Researcher: The target is a xylose isomerase-like TIM barrel domain-containing protein from the FCB group.

Target sequence: MDGALLDHNGLSSPSSHISLAPDQWRAALDAAAVVGHRYVVLAWIPAEERHTLDDYKRWAERLNHAGTEAKAAGLQFAYHNHDFEFTPVEGKLPYDILLAETDPKLVQLEMDLYWITKGGQDPLAYFARWPGRFPMVHVKDSMGPPDNKMADVGAGKIDWKRIFAKEQQAGIKHFFVEHDQPADAFASIRASCEYLKRLEF

Starting minibinder: KRLKDILFRITISFDNRDGKSRLRADLPASDPEELMELVKELAKVFAEFRDDDDEEELMKRIEEVLKKHGNDPDDYSLELESER

Modelled complex:
Amino acid sequence: MDGALLDHNGLSSPSSHISLAPDQWRAALDAAAVVGHRYVVLAWIPAEERHTLDDYKRWAERLNHAGTEAKAAGLQFAYHNHDFEFTPVEGKLPYDILLAETDPKLVQLEMDLYWITKGGQDPLAYFARWPGRFPMVHVKDSMGPPDNKMADVGAGKIDWKRIFAKEQQAGIKHFFVEHDQPADAFASIRASCEYLKRLEF
Amino acid sequence: KRLKDILFRITISFDNRDGKSRLRADLPASDPEELMELVKELAKVFAEFRDDDDEEELMKRIEEVLKKHGNDPDDYSLELESER
Repeated sequence: MDGALLDHNGLSSPSSHISLAPDQWRAALDAAAVVGHRYVVLAWIPAEERHTLDDYKRWAERLNHAGTEAKAAGLQFAYHNHDFEFTPVEGKLPYDILLAETDPKLVQLEMDLYWITKGGQDPLAYFARWPGRFPMVHVKDSMGPPDNKMADVGAGKIDWKRIFAKEQQAGIKHFFVEHDQPADAFASIRASCEYLKRLEF
Repeated sequence: KRLKDILFRITISFDNRDGKSRLRADLPASDPEELMELVKELAKVFAEFRDDDDEEELMKRIEEVLKKHGNDPDDYSLELESER
């Protein structure tokens, strides 16, 4: 038996990460719609397809097309960044191209706050320039330069109070704290949860 | 103002007869003590689900744990997938 995703009624998860590979894309849309997700998220552009500014412009068109298909399935498509979108290509940041050349009704952003920080950019500049474009954020903390080691939320250097004060401007609806392995993650889950519950902004 | 709508995305990996499987769960963080107990019980279910290939029974056990901890099925999600 293939290890297919198990569905059950009553799921309220807002998103799933998907592949745009043709053999996987339609199955992923169908699964997300059956599970009741509100968002489907692409989290990677292959390195061999992102050498030039024109490559990123072609990807913006692919994202718009994926957004059209997701919308037809009752879903909102979003793109999740890493750090490579903040490395200049031909004098411009790829993230700026993706934002400028995608239709907000078709493509929204899941901003990973660790990766944008590692990429040397201030999330608040994007929230101000592109209000309402970021319905989802990944909350991962960083010890900062030079290593940018990931840290439990609240134990690193990212100024969460400052970022979350702009929640409404950015359009954030969902905050995801990601933990990979529960046995290793108990202390991390407790620390992150306690920090976020007490955080006032 | 304080955060609302925080979801903890928990990924639990386990070996079964056909390879590795992963559970992805998005769980609300309403009470840290309850969240910690829920995560401990979920980990226990997977530890007890050794080389059992009955994914439907595994999901039933997981759903029972979530319900026991007061989670409305409308407020969480579960995905079980196999790696090849």

Modeller: All structures and binding outcomes here are predicted from models of the complex, not measured.

Researcher: What do I6M, L7Y and I10V in the binder's first strand do, together with L80F in its third?

Modeller: Predicted binding is about the same, so the baseline stays. M6 adds target F164 and F175 to isoleucine's contact with L196. Y7 keeps the backbone hydrogen bonds to target F175 and V177, and F80 pairs with target L6. Losing binder R2's contacts with K197 and E200 may offset these gains.

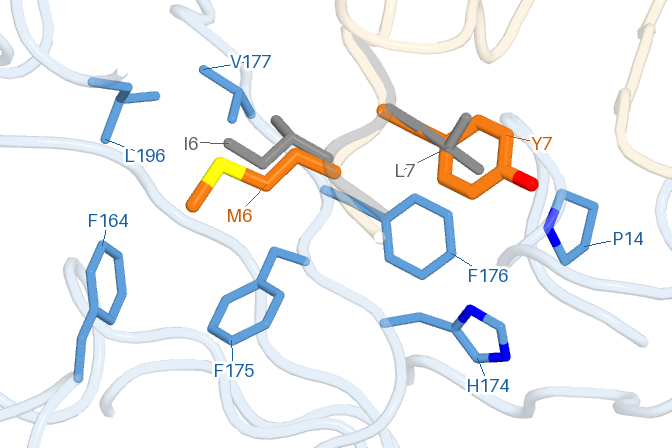
Binder L7Y and I6M near target P14, F164, F175, F176 and L196, with old side chains gray, new ones orange and target residues blue. In every panel, a dashed line is a polar contact in that particular model; the text counts only contacts that most of the models share.

Researcher: What about R24Q, V39Y, A43M and E81Y?

Modeller: Computed binding holds level, and none is kept. Y39, in the first helix, lies against target F186 as valine does. Positions 24 and 43 make no lasting contact either way, and Y81 gives up glutamate's contact with target L5.

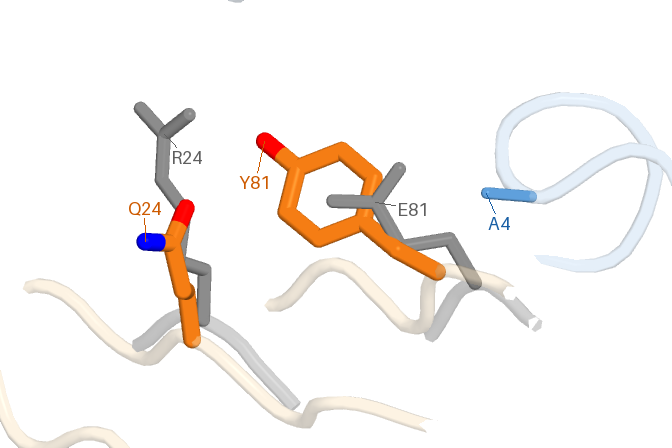
E81Y and R24Q with target A4, the old binder laid onto the new pose.

Researcher: And D26S in the second strand, with M59E in the second helix?

Modeller: Predicted binding is weaker, with no reliable placement of the binder. Baseline D26 rests on target F176, while M59 has no steady partner. Either mutation could be responsible.

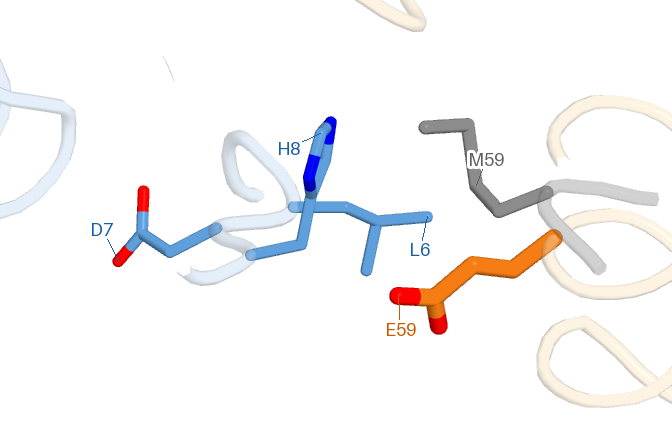
M59E near target L6, D7 and H8, the mutant laid onto the baseline's pose.

Researcher: How does the mutant with L7I, I10L, V39R and E79A fare?

Modeller: It scores alongside the baseline, which stands. In a shifted pose, I7 trades target P14 for H174 and keeps its backbone bonds, L10 only grazes I189, and R39 reaches A185 as well as F186. Binder R9 gains a hydrogen bond to H138, but F8 loses S192.

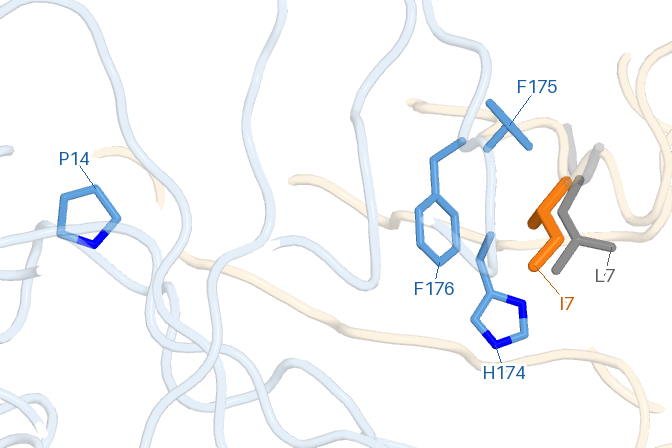
L7I beside target P14, H174, F175 and F176.

Researcher: What does D5N do, in the loop before the first strand?

Modeller: Predicted binding is stronger, making this the new baseline. Aspartate only brushes target K173, H174 and F175, whereas asparagine forms a backbone-to-backbone hydrogen bond with F175. The neutral side chain may let the loop settle closer and extend the strand pairing.

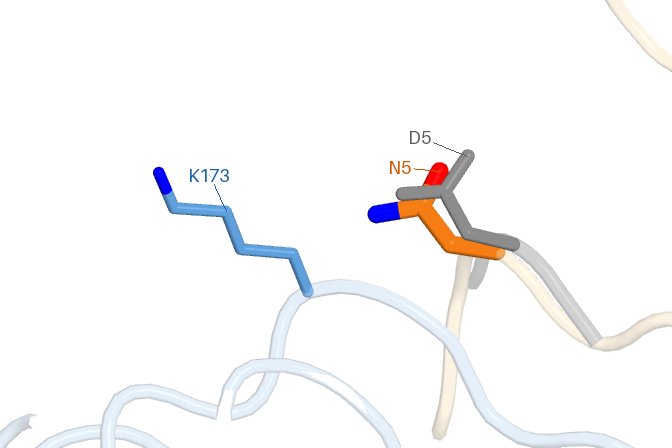
D5N beside target K173.

Researcher: And F8V, in the first strand?

Modeller: Computed binding goes down, and the binder finds no dependable pose. F8 sits against target V177, S192 and C193. Valine is also hydrophobic, but may be too short to fill that space.

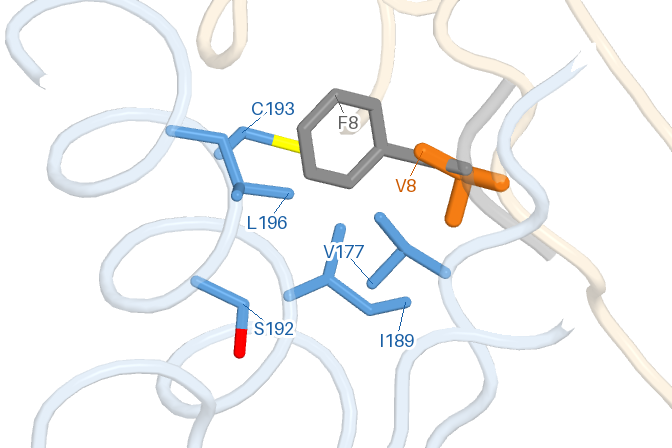
F8V among target V177, I189, S192, C193 and L196.

Researcher: What happens with I10V, P32Y, E55L and E83Q?

Modeller: This mutant scores below the baseline in the predictions. The pose moves, and V10 retains only a faint contact with target I189. In the first helix, P32 touches target C193, E194 and K197, whereas Y32 touches R190 and C193. The larger ring may displace the helix, though its effect isn't isolated.

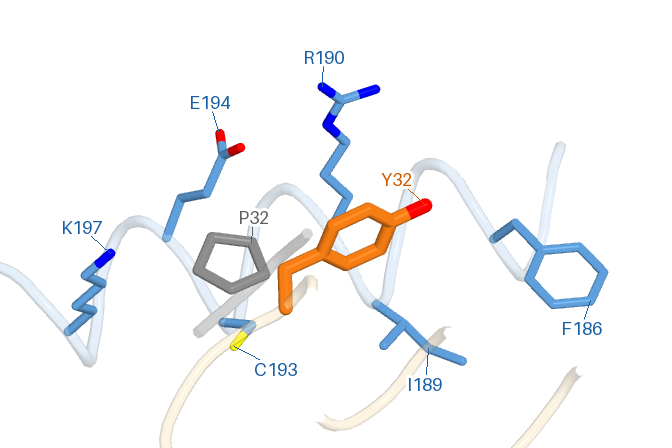
P32Y near target R190, C193, E194 and K197.

Researcher: How about K1Q, R2Q, F8K and V39A?

Modeller: Predicted binding is far weaker, without a trustworthy pose. Glutamines cannot make the salt bridges from binder K1 to target E167 and from R2 to E200. Lysine brings charge to F8's largely nonpolar site, and alanine offers target F186 less surface. Any of these could contribute.

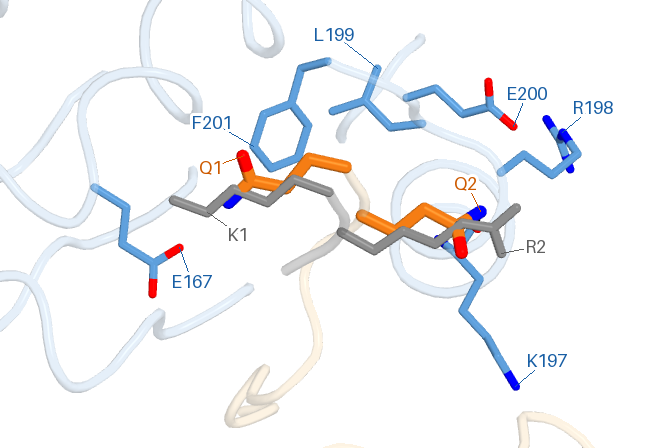
K1Q and R2Q near target E167, K197, E200 and F201.

Researcher: What about F8V combined with R9I, D26E and S82N?

Modeller: Computed binding goes down. The binder shifts, leaving V8 on target I189. I9 keeps the backbone bond to V177 and touches H138, F176 and E178, but cannot form arginine's salt bridge with E178. E26 gains a hydrogen bond to target S13's backbone, while binder R2 loses its bond to K197.

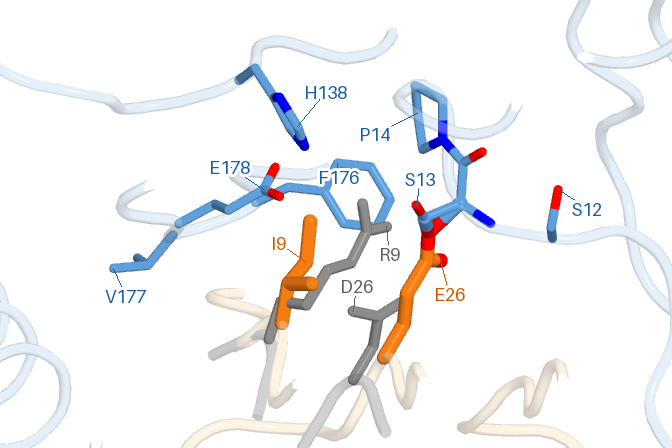
R9I and D26E with target S13, H138, F176, V177 and E178.

Researcher: And I10M, S30E, S77A and S82Y?

Modeller: Predicted binding is weaker, and the placement is uncertain. Baseline I10 nestles against target I189, while the three serines make glancing contacts at most. Flexible methionine may fit less well, but the cause is unresolved.

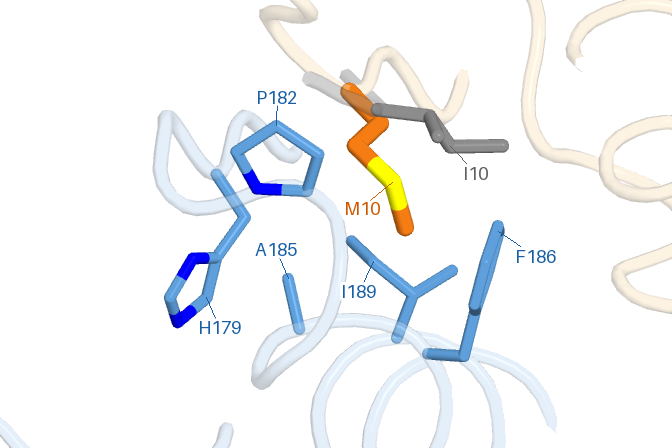
I10M near target A185, F186 and I189.

Researcher: What does L3I do, in the opening loop?

Modeller: Computed binding is essentially unchanged, so it isn't kept. Both side chains touch target F164, F175 and F201, suggesting this aromatic cluster accepts either shape.

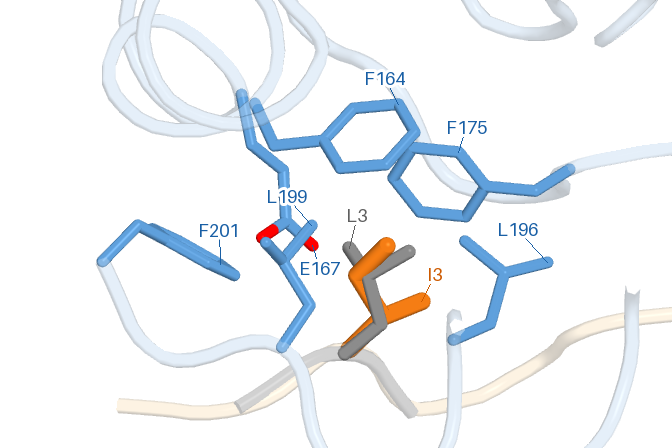
L3I among target F164, F175, L196 and F201.

Researcher: And L3I together with R2H, L7Y and E33D?

Modeller: Predicted binding is far stronger, and all four enter the baseline. H2 loses the salt bridge to target E200 but still touches it and bonds to K197's backbone. Y7's broad ring adds target P14 and H174 to leucine's contact with F176. In the first helix, D33 forms a salt bridge with target R190, where glutamate has no steady partner. L3I alone and L7Y in other company bring no gain, so no single mutation can take the credit.

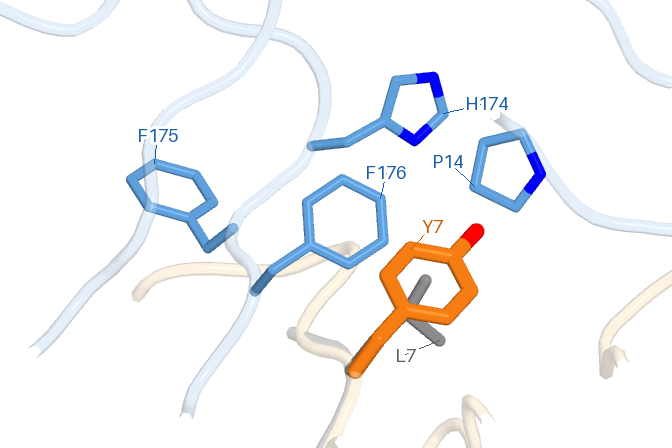
L7Y against target P14, H174, F175 and F176.

Researcher: What about E63D, in the second helix?

Modeller: Computed binding goes down. E63 has no lasting target contact and D63 merely skims target H8, so the contacts don't explain it. Aspartate's lower helix propensity is one possibility.

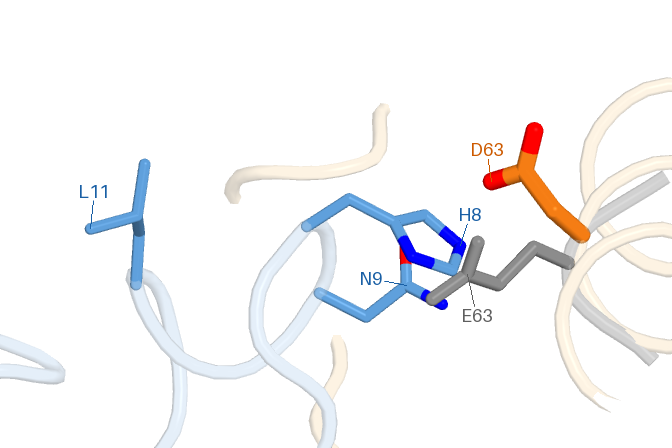
E63D near target H8, N9 and L11.

Researcher: How do K1E and F8H fare?

Modeller: In the predictions they score far below the baseline, with no credible pose. K1E puts a negative charge where lysine pairs with target E167. Histidine keeps a ring at position 8, but a polar one, which probably suits target V177 and I189 poorly. Their effects can't be separated.

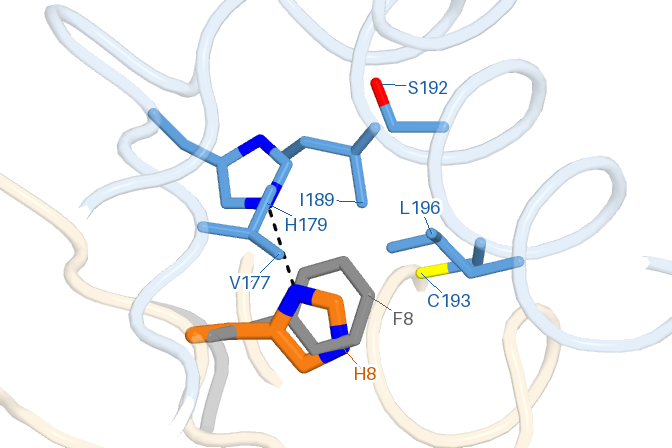
F8H among target V177, I189, S192 and C193.

Researcher: And D26E by itself?

Modeller: Predicted binding is weaker. Both side chains touch target F176, but the pose shifts and binder D31 loses its salt bridge to target K197. The longer side chain may nudge the binder out of position.

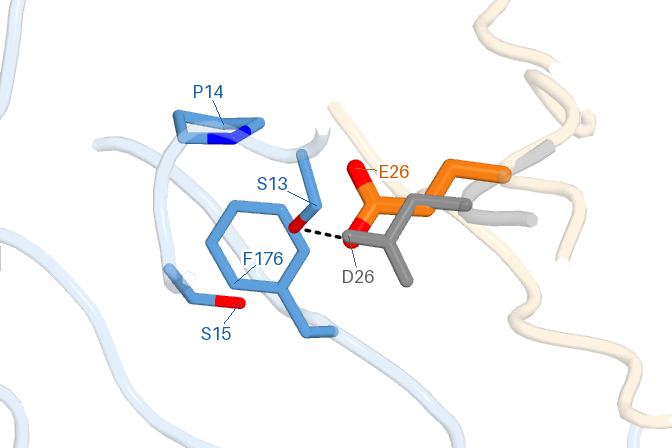
D26E near target S13, P14 and F176.

Researcher: What do F8L and P32V do?

Modeller: Computed binding goes up, and both are kept. In a shifted pose, L8 retains only target I189 from phenylalanine's contacts, and V32 exchanges C193 and E194 for L196 while staying on K197. Binder I6 moves from L196 to V177, I12 reaches F186, and D26 leaves F176. The gain may come from this overall repacking, and it suggests position 8 need not be aromatic.

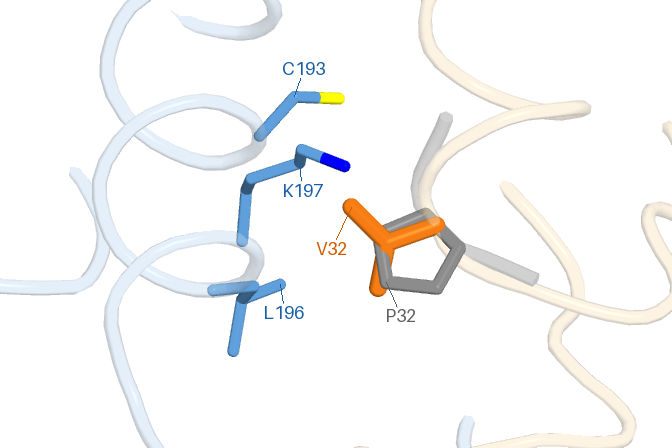
P32V with target C193, L196 and K197, the old binder laid onto the new pose.

Researcher: Which design is best overall?

Modeller: That last mutant, carrying R2H, L3I, D5N, L7Y, F8L, P32V and E33D. Its predicted binding is far stronger than the starting design's, and its interface is modelled with confidence.

Final sequence: KHIKNIYLRITISFDNRDGKSRLRADLPASDVDELMELVKELAKVFAEFRDDDDEEELMKRIEEVLKKHGNDPDDYSLELESER

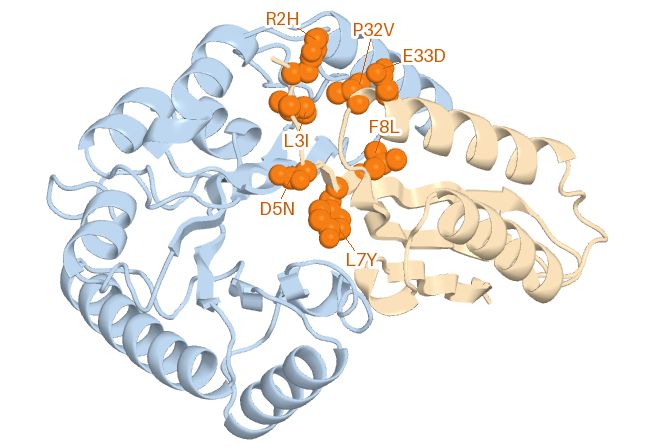
The final complex, with the target pale blue, the binder pale orange and side chains that differ from the start as orange spheres.

Researcher: What does this target want from a binder?

Modeller: The predictions favor backbone pairing with target F175 and V177 through binder positions 5, 7 and 9, with asparagine preferred to aspartate at 5. Around that, they favor leucine or isoleucine at 3 for the target's phenylalanine cluster, a large hydrophobic residue at 7 over F176, and leucine or phenylalanine at 8 with isoleucine at 10 against I189. The first helix supplies a nonpolar face for target F186, I189, C193 and L196, including compact valine at 32.

Complementary charges border this core: binder K1 with target E167, R9 with E178, and D33 with K197 in the final pose. The predictions argue against valine at 8, glutamate at 26 and aspartate at 63. Polar residues at 8 and loss of the positive charge at 1 also look best avoided, although those changes only appear together.